The target is Exonuclease VII from Caudoviricetes.

Target sequence: MSTPSYEQSLAELEGIVSTIASGKLTMDELFPAWERALELKKVCKQHLRVAHEKLERVSAEVQG

Starting binder sequence: SEEEEEEEEEVEKAIAEIKRLIKEKGINPTRLTKLVSRLMVAVVKEGLGSPRVQKLLAEIEKEAGSPEVVKLIRTMAEGLAQ

Modelled complex:
Amino acid sequence: MSTPSYEQSLAELEGIVSTIASGKLTMDELFPAWERALELKKVCKQHLRVAHEKLERVSAEVQG
Amino acid sequence: SEEEEEEEEEVEKAIAEIKRLIKEKGINPTRLTKLVSRLMVAVVKEGLGSPRVQKLLAEIEKEAGSPEVVKLIRTMAEGLAQ
């Protein structure tokens, strides 16, 4: 259960969106794909939050 | 965290409830699935405030005929927009 990289998570999210857009999913396939997309969105947001925190720390060190 | 686990459980419960309501109320799953698919794509690409998202939500409301189904779908769409 390792956390995927930002690039891997974004690529998977885009792939899920493309699959949904194809119109080929059944209801039983669509909602699990939606759930996975929500999880990937959270992972991407976490990566961005961590990056923002690192930039704040570096900025404080340079200015101090 | 405890809040993140609760949110994941709420999404899973919402999905199960949508599936149950679709079957119990006789909603056409093929037509609804196509509309929901278009909604999901529009939310990811354009955000909740998009005219396309609003039109799709209105179409889903007509197709489902169930305020409960629409509420659950809107909740999941809000999760994608964040």

All structures and binding effects described here are computed, not measured.

## Mutant 1

Problem: The starting binder, our first working design, has no reliably modelled position on the target, so its contacts are unknown. What does S37D/L80P do to binder helices 2 and 4, and to predicted binding?

Solution: Predicted binding is reduced, and the placement stays uncertain. Proline lacks a backbone NH and may disrupt helix 4, though the added charge on helix 2 could also be responsible.

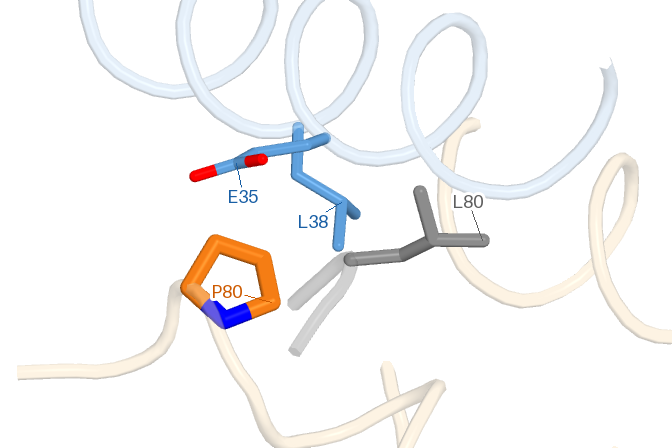
L80P near target Glu35 and Leu38, with the old binder overlaid on the new pose (old side chain gray, new orange, target residues blue). In every panel, a dashed line is a polar contact in that particular model; the discussion ignores those that don't recur across predictions.

## Mutant 2

Problem: P29A/V53A changes binder helices 2 and 3, at positions with no established target partners. What follows?

Solution: Predicted binding is essentially unchanged, and no dependable pose emerges. Alanine suits helices but offers little new surface for binding. The working design stays.

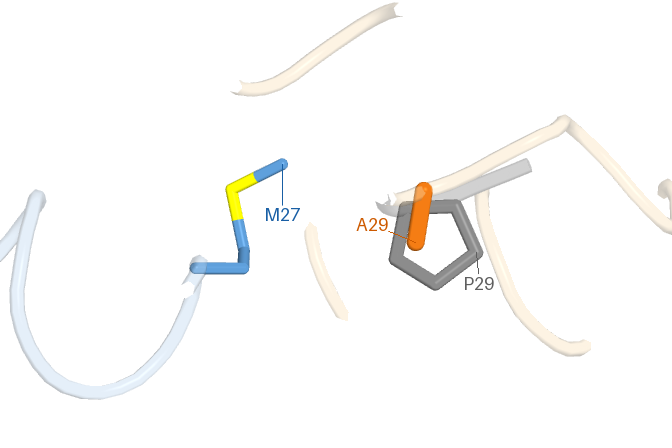
P29A beside target Met27.

## Mutant 3

Problem: I18A/L32K replaces hydrophobic residues in binder helices 1 and 2, neither with known target contacts. How does it fare?

Solution: The mutant has reduced predicted binding and still no clear placement. Shrinking one nonpolar side chain and charging another may loosen the binder's own core.

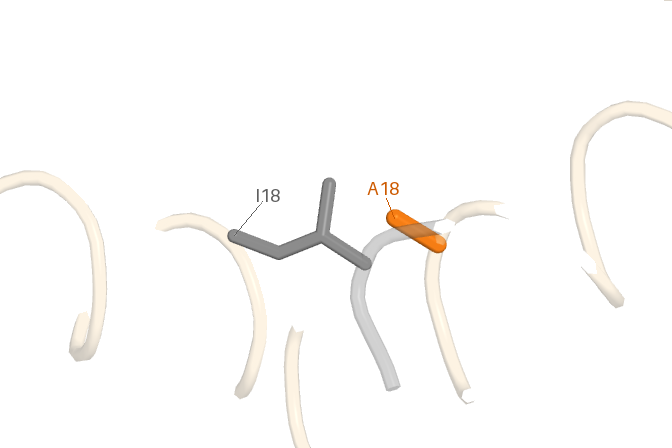
I18A, with the old binder overlaid on the new pose and no target residue near enough to draw.

## Mutant 4

Problem: I15D/S37D/M40R puts charges on binder helices 1 and 2, where the old residues' partners are undetermined. What is the effect?

Solution: Predicted binding is reduced, with the pose unresolved. Burying charges is costly, which could matter if these positions face nonpolar surface.

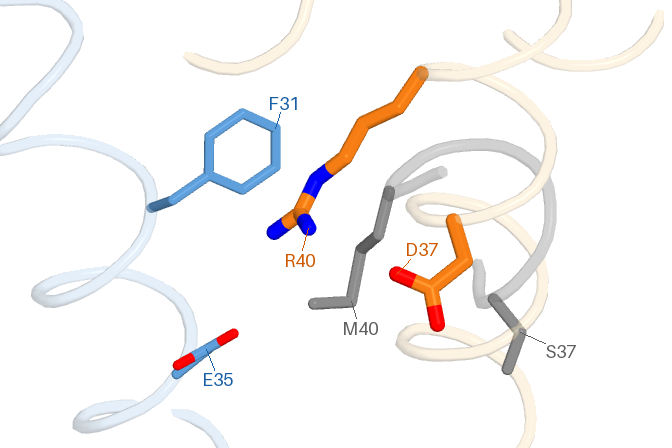
M40R/S37D near target Phe31 and Glu35, with the old binder overlaid on the new pose.

## Mutant 5

Problem: S37D/Q82M alters binder helix 2 and the last residue of the chain, both without assigned contacts. What happens?

Solution: Again, predicted binding is reduced and no pose is convincing. Every mutant carrying Asp37 has lost ground, which casts suspicion on it, but it has never been tested alone.

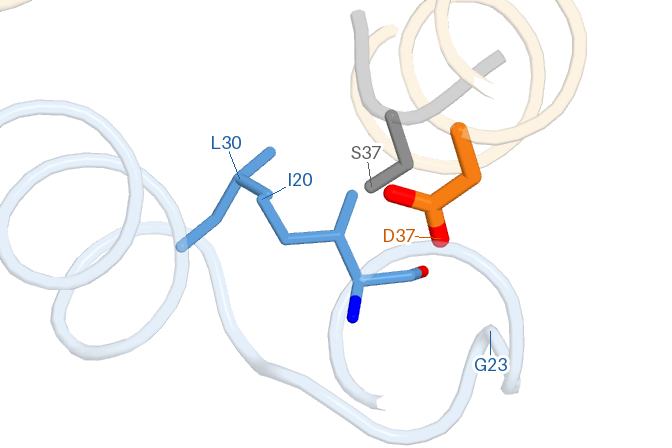
S37D with target Ile20, Gly23 and Leu30.

## Mutant 6

Problem: E8H/I22M/M40T changes binder helices 1 and 2, where the original contacts are unknown. How does it compare?

Solution: It shows reduced predicted binding, without a trustworthy pose. Threonine's branched side chain is a poorer helix former than methionine's, one possible cause among these mutations.

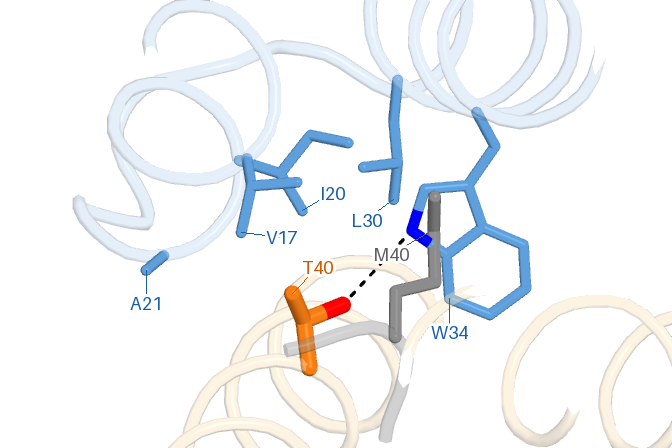
M40T with target Val17, Ile20, Ala21, Leu30 and Trp34.

## Mutant 7

Problem: L32E/T33I makes one position in binder helix 2 acidic and its neighbour more hydrophobic. Neither has a known partner. What results?

Solution: Predicted binding is reduced, and the docking remains doubtful. Both charged replacements of binder Leu32 have appeared in poorer mutants, so the fold may need a nonpolar residue there.

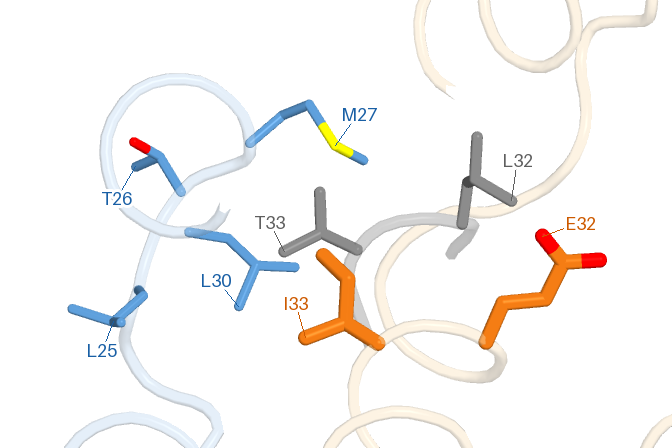
T33I/L32E near target Leu25, Thr26, Met27 and Leu30.

## Mutant 8

Problem: E8K/S37L reverses a charge on binder helix 1 and enlarges a serine on helix 2, with no prior contacts to go by. What changes?

Solution: The pair leaves predicted binding reduced and the pose unsettled. A nonpolar residue at binder position 37 brings no rescue, although the charge reversal may mask its effect.

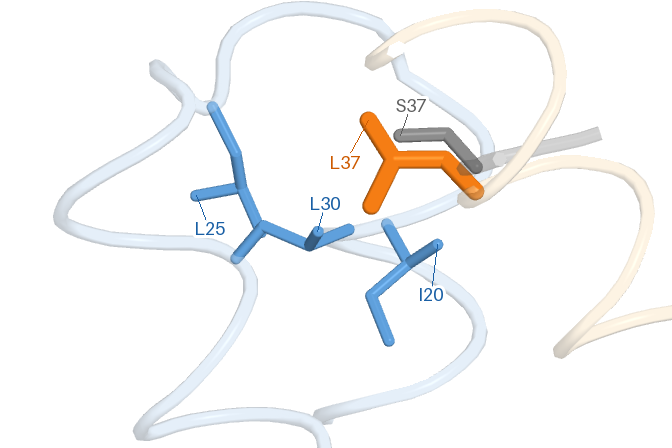
S37L with target Ile20, Leu25 and Leu30.

## Mutant 9

Problem: E4Q/S37F removes a charge from binder helix 1 and adds an aromatic ring to helix 2. The old contacts are undefined. What is the outcome?

Solution: Predicted binding is reduced, still with no firm placement. Aspartate, leucine and phenylalanine are all larger than serine, so binder position 37 may be short of room.

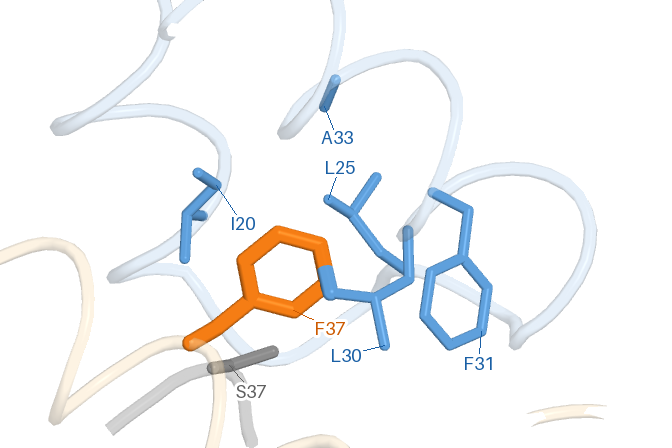
S37F with target Ile20, Leu25, Leu30, Phe31 and Ala33.

## Mutant 10

Problem: K19A/M76F trims a side chain on binder helix 1 and stiffens one on helix 4, neither with established partners. How does it do?

Solution: Reduced predicted binding is the result. With no reliable pose, contacts cannot explain it, and the working design is still the starting sequence.

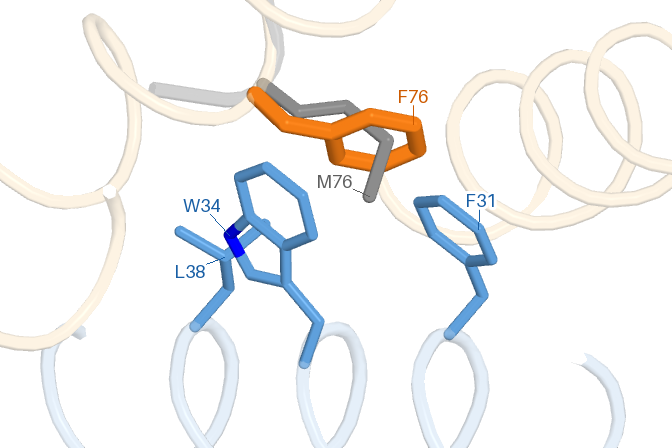
M76F with target Phe31, Trp34 and Leu38.

## Mutant 11

Problem: V36M/Q82N lengthens a side chain on binder helix 2 and shortens the terminal one. Neither old residue has assigned contacts. What follows?

Solution: Predicted binding is greatly improved, and this mutant becomes the working design. The binder now has a well-defined pose. Its Met36 rests against target Phe31 and Trp34, while Asn82 grazes target Lys41 and Lys45. Flexible, nonpolar methionine fits well against aromatic rings and plausibly anchors the interface, though the mutations were not tested separately.

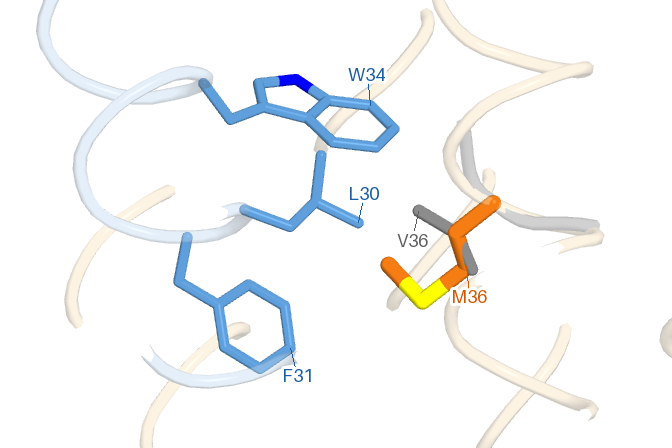
V36M with target Leu30, Phe31 and Trp34.

## Mutant 12

Problem: Binder Glu4, in helix 1, lies against target Lys42 and forms a salt bridge with Arg49. Binder Glu12, in the same helix, sits near the like-charged target Glu35, and binder Gly79, in helix 4, brushes target Leu38. What does E4D/E12K/G79A do?

Solution: Predicted binding is improved, and all three mutations are carried forward. Binder Lys12 forms a salt bridge with target Glu35, turning repulsion into attraction. Binder Ala79 packs against target Leu38 and should steady its helix better than glycine. Binder Asp4 gives up target Arg49 but stays against Lys42, adding a backbone hydrogen bond. The gain cannot be assigned to any one change.

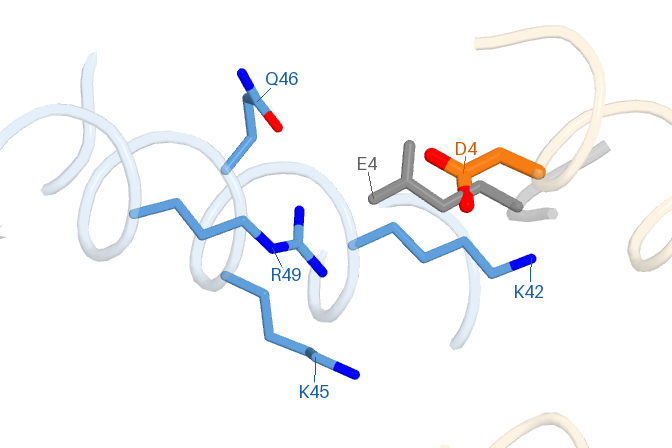
E4D with target Lys42, Lys45, Gln46 and Arg49.

## Mutant 13

Problem: In binder helix 1, Ile15 contacts target Phe31 and Glu35, and Lys19 leans on target Phe31. In helix 2, Pro29 just reaches target Met27. How does I15L/K19I/P29E fare?

Solution: This combination has reduced predicted binding and is set aside. Binder Leu15 and Ile19 keep the same partners, and Glu29 lies more closely against target Met27. Elsewhere, however, binder Lys12 loses its salt bridge to target Glu35, and binder Met76 loses target Phe31. A small shift in the interface may cost more than the local contact gains.

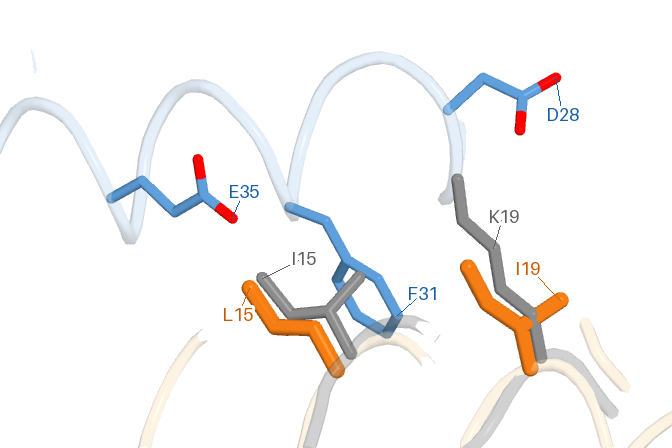
I15L/K19I with target Asp28, Phe31 and Glu35.

## Mutant 14

Problem: Binder Met40, in helix 2, packs against target Ile20 and Trp34. Binder Ala77, in helix 4, skims target Trp34, and the terminal Asn82 now makes a backbone hydrogen bond with target Lys45. What is the effect of M40Y/A77M/N82Y?

Solution: Predicted binding is about unchanged, so the working design stands. Binder Tyr40 extends its reach to target Val17 and Ala37, Tyr82 adds a backbone hydrogen bond with target Lys41, and Met77 remains peripheral. Meanwhile binder Val41 loses target Val17, and binder Leu80 loses its packing with target Ala37 and Leu38. The added bulk seems to trade existing contacts for new ones.

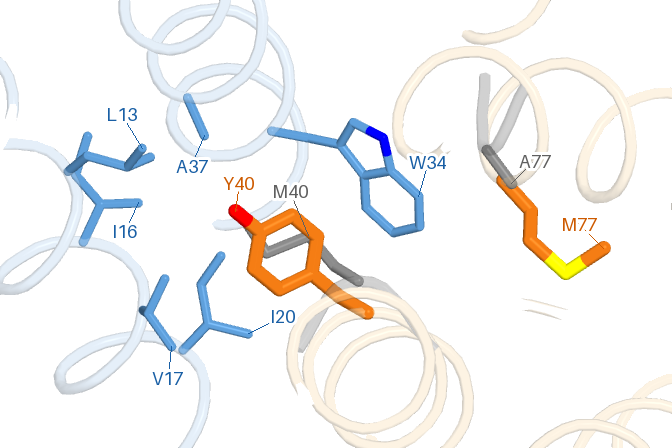
M40Y/A77M with target Leu13, Ile16, Val17, Ile20, Trp34 and Ala37.

## Mutant 15

Problem: Binder Ile18, in helix 1, lightly touches target Phe31, and binder Ser37, in helix 2, grazes target Ile20 and Leu30. What does I18M/S37V do?

Solution: Predicted binding is sharply reduced, and the mutant is dropped. Binder Met18 packs against target Phe31 and Val37 against target Ile20, but the interface rearranges. Binder Met36 leaves target Phe31 for Leu30, binder Val41 loses target Ile20, and the salt bridge from binder Lys12 breaks. New links from binder Glu7 and Ala79 to target Lys41 evidently do not compensate. Crowding at position 37 would fit every replacement tried there, although each came with other mutations.

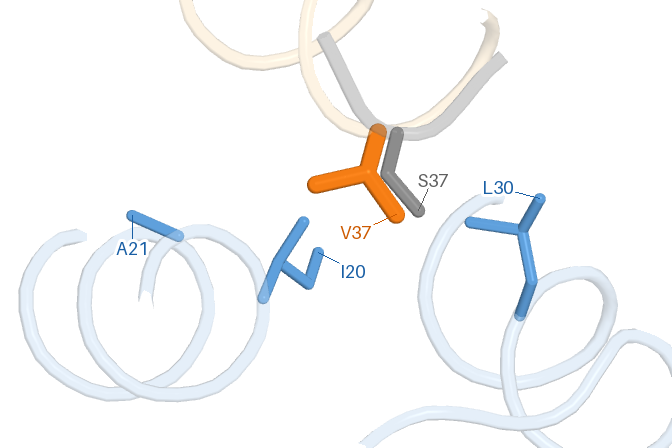
S37V with target Ile20, Ala21 and Leu30.

## Mutant 16

Problem: In binder helix 2, Met40 lies against target Ile20 and Trp34, and Val44 against target Val17. How does M40A/V44L compare?

Solution: Predicted binding is improved, and this becomes the working design. Binder Ala40 keeps only target Trp34, while Leu44 lightly touches target Val17, Ala37 and Lys41. These sparser contacts do not explain the gain. Alanine and leucine both favor helices, and the pair may let helix 2 settle more comfortably against the target.

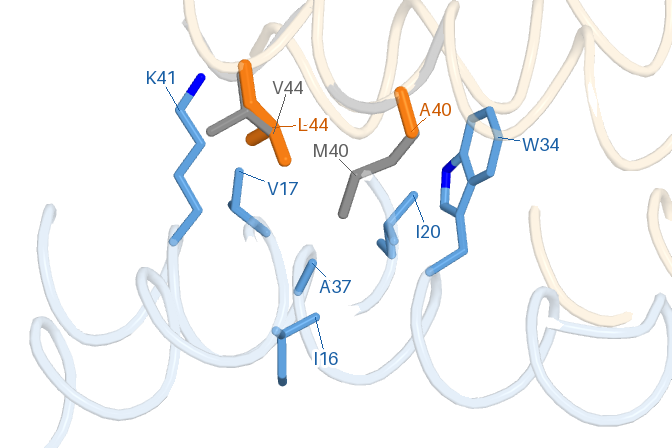
M40A/V44L with target Ile16, Val17, Ile20, Trp34, Ala37 and Lys41.

## What the predictions favor

The best design overall is mutant 16, which carries E4D/E12K/V36M/M40A/V44L/G79A/Q82N. Its modelled interface is well defined, and its predicted binding is greatly improved over the start.

Final sequence: SEEDEEEEEEVKKAIAEIKRLIKEKGINPTRLTKLMSRLAVAVLKEGLGSPRVQKLLAEIEKEAGSPEVVKLIRTMAEALAN

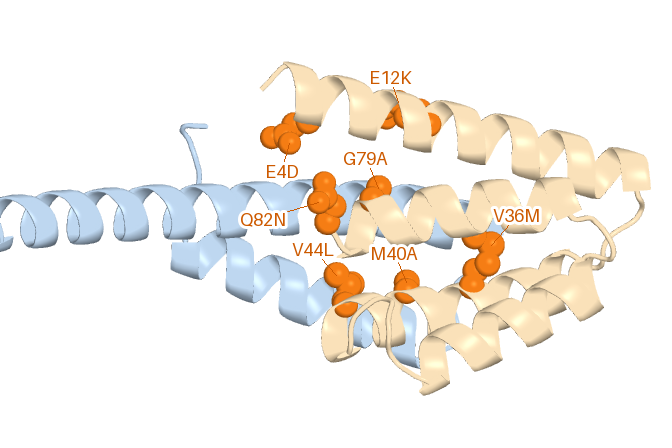
The final complex, with the target pale blue, the binder pale orange and the side chains that differ from the start as orange spheres.

The predictions favor nonpolar cover for target Phe31 and Trp34. Binder Met36 and Met76 contact both rings, Ile15 and the hydrocarbon stem of Lys19 meet Phe31, and Ala40 and Leu80 meet Trp34. Around this centre, binder Val11, Ala79 and Leu80 cover target Leu38, and binder Val41 covers target Val17, Ile20 and Ala21. Binder Ile22 and Thr33 sit against target Met27.

At the edges, they favor complementary charge: acidic binder residues at 4, 7 and 8 for target Lys42, and lysine at binder position 12 for target Glu35. The binder's tail, residues 80 to 82, makes backbone hydrogen bonds with target Lys41 and Lys45.

Because mutations always came in groups, the cautions are tentative. The models disfavor anything larger than serine at binder position 37, charges at 15, 32 or 40, and proline at 80. Extra bulk is also best avoided where it displaces the packing around target Phe31 or breaks the salt bridge to target Glu35.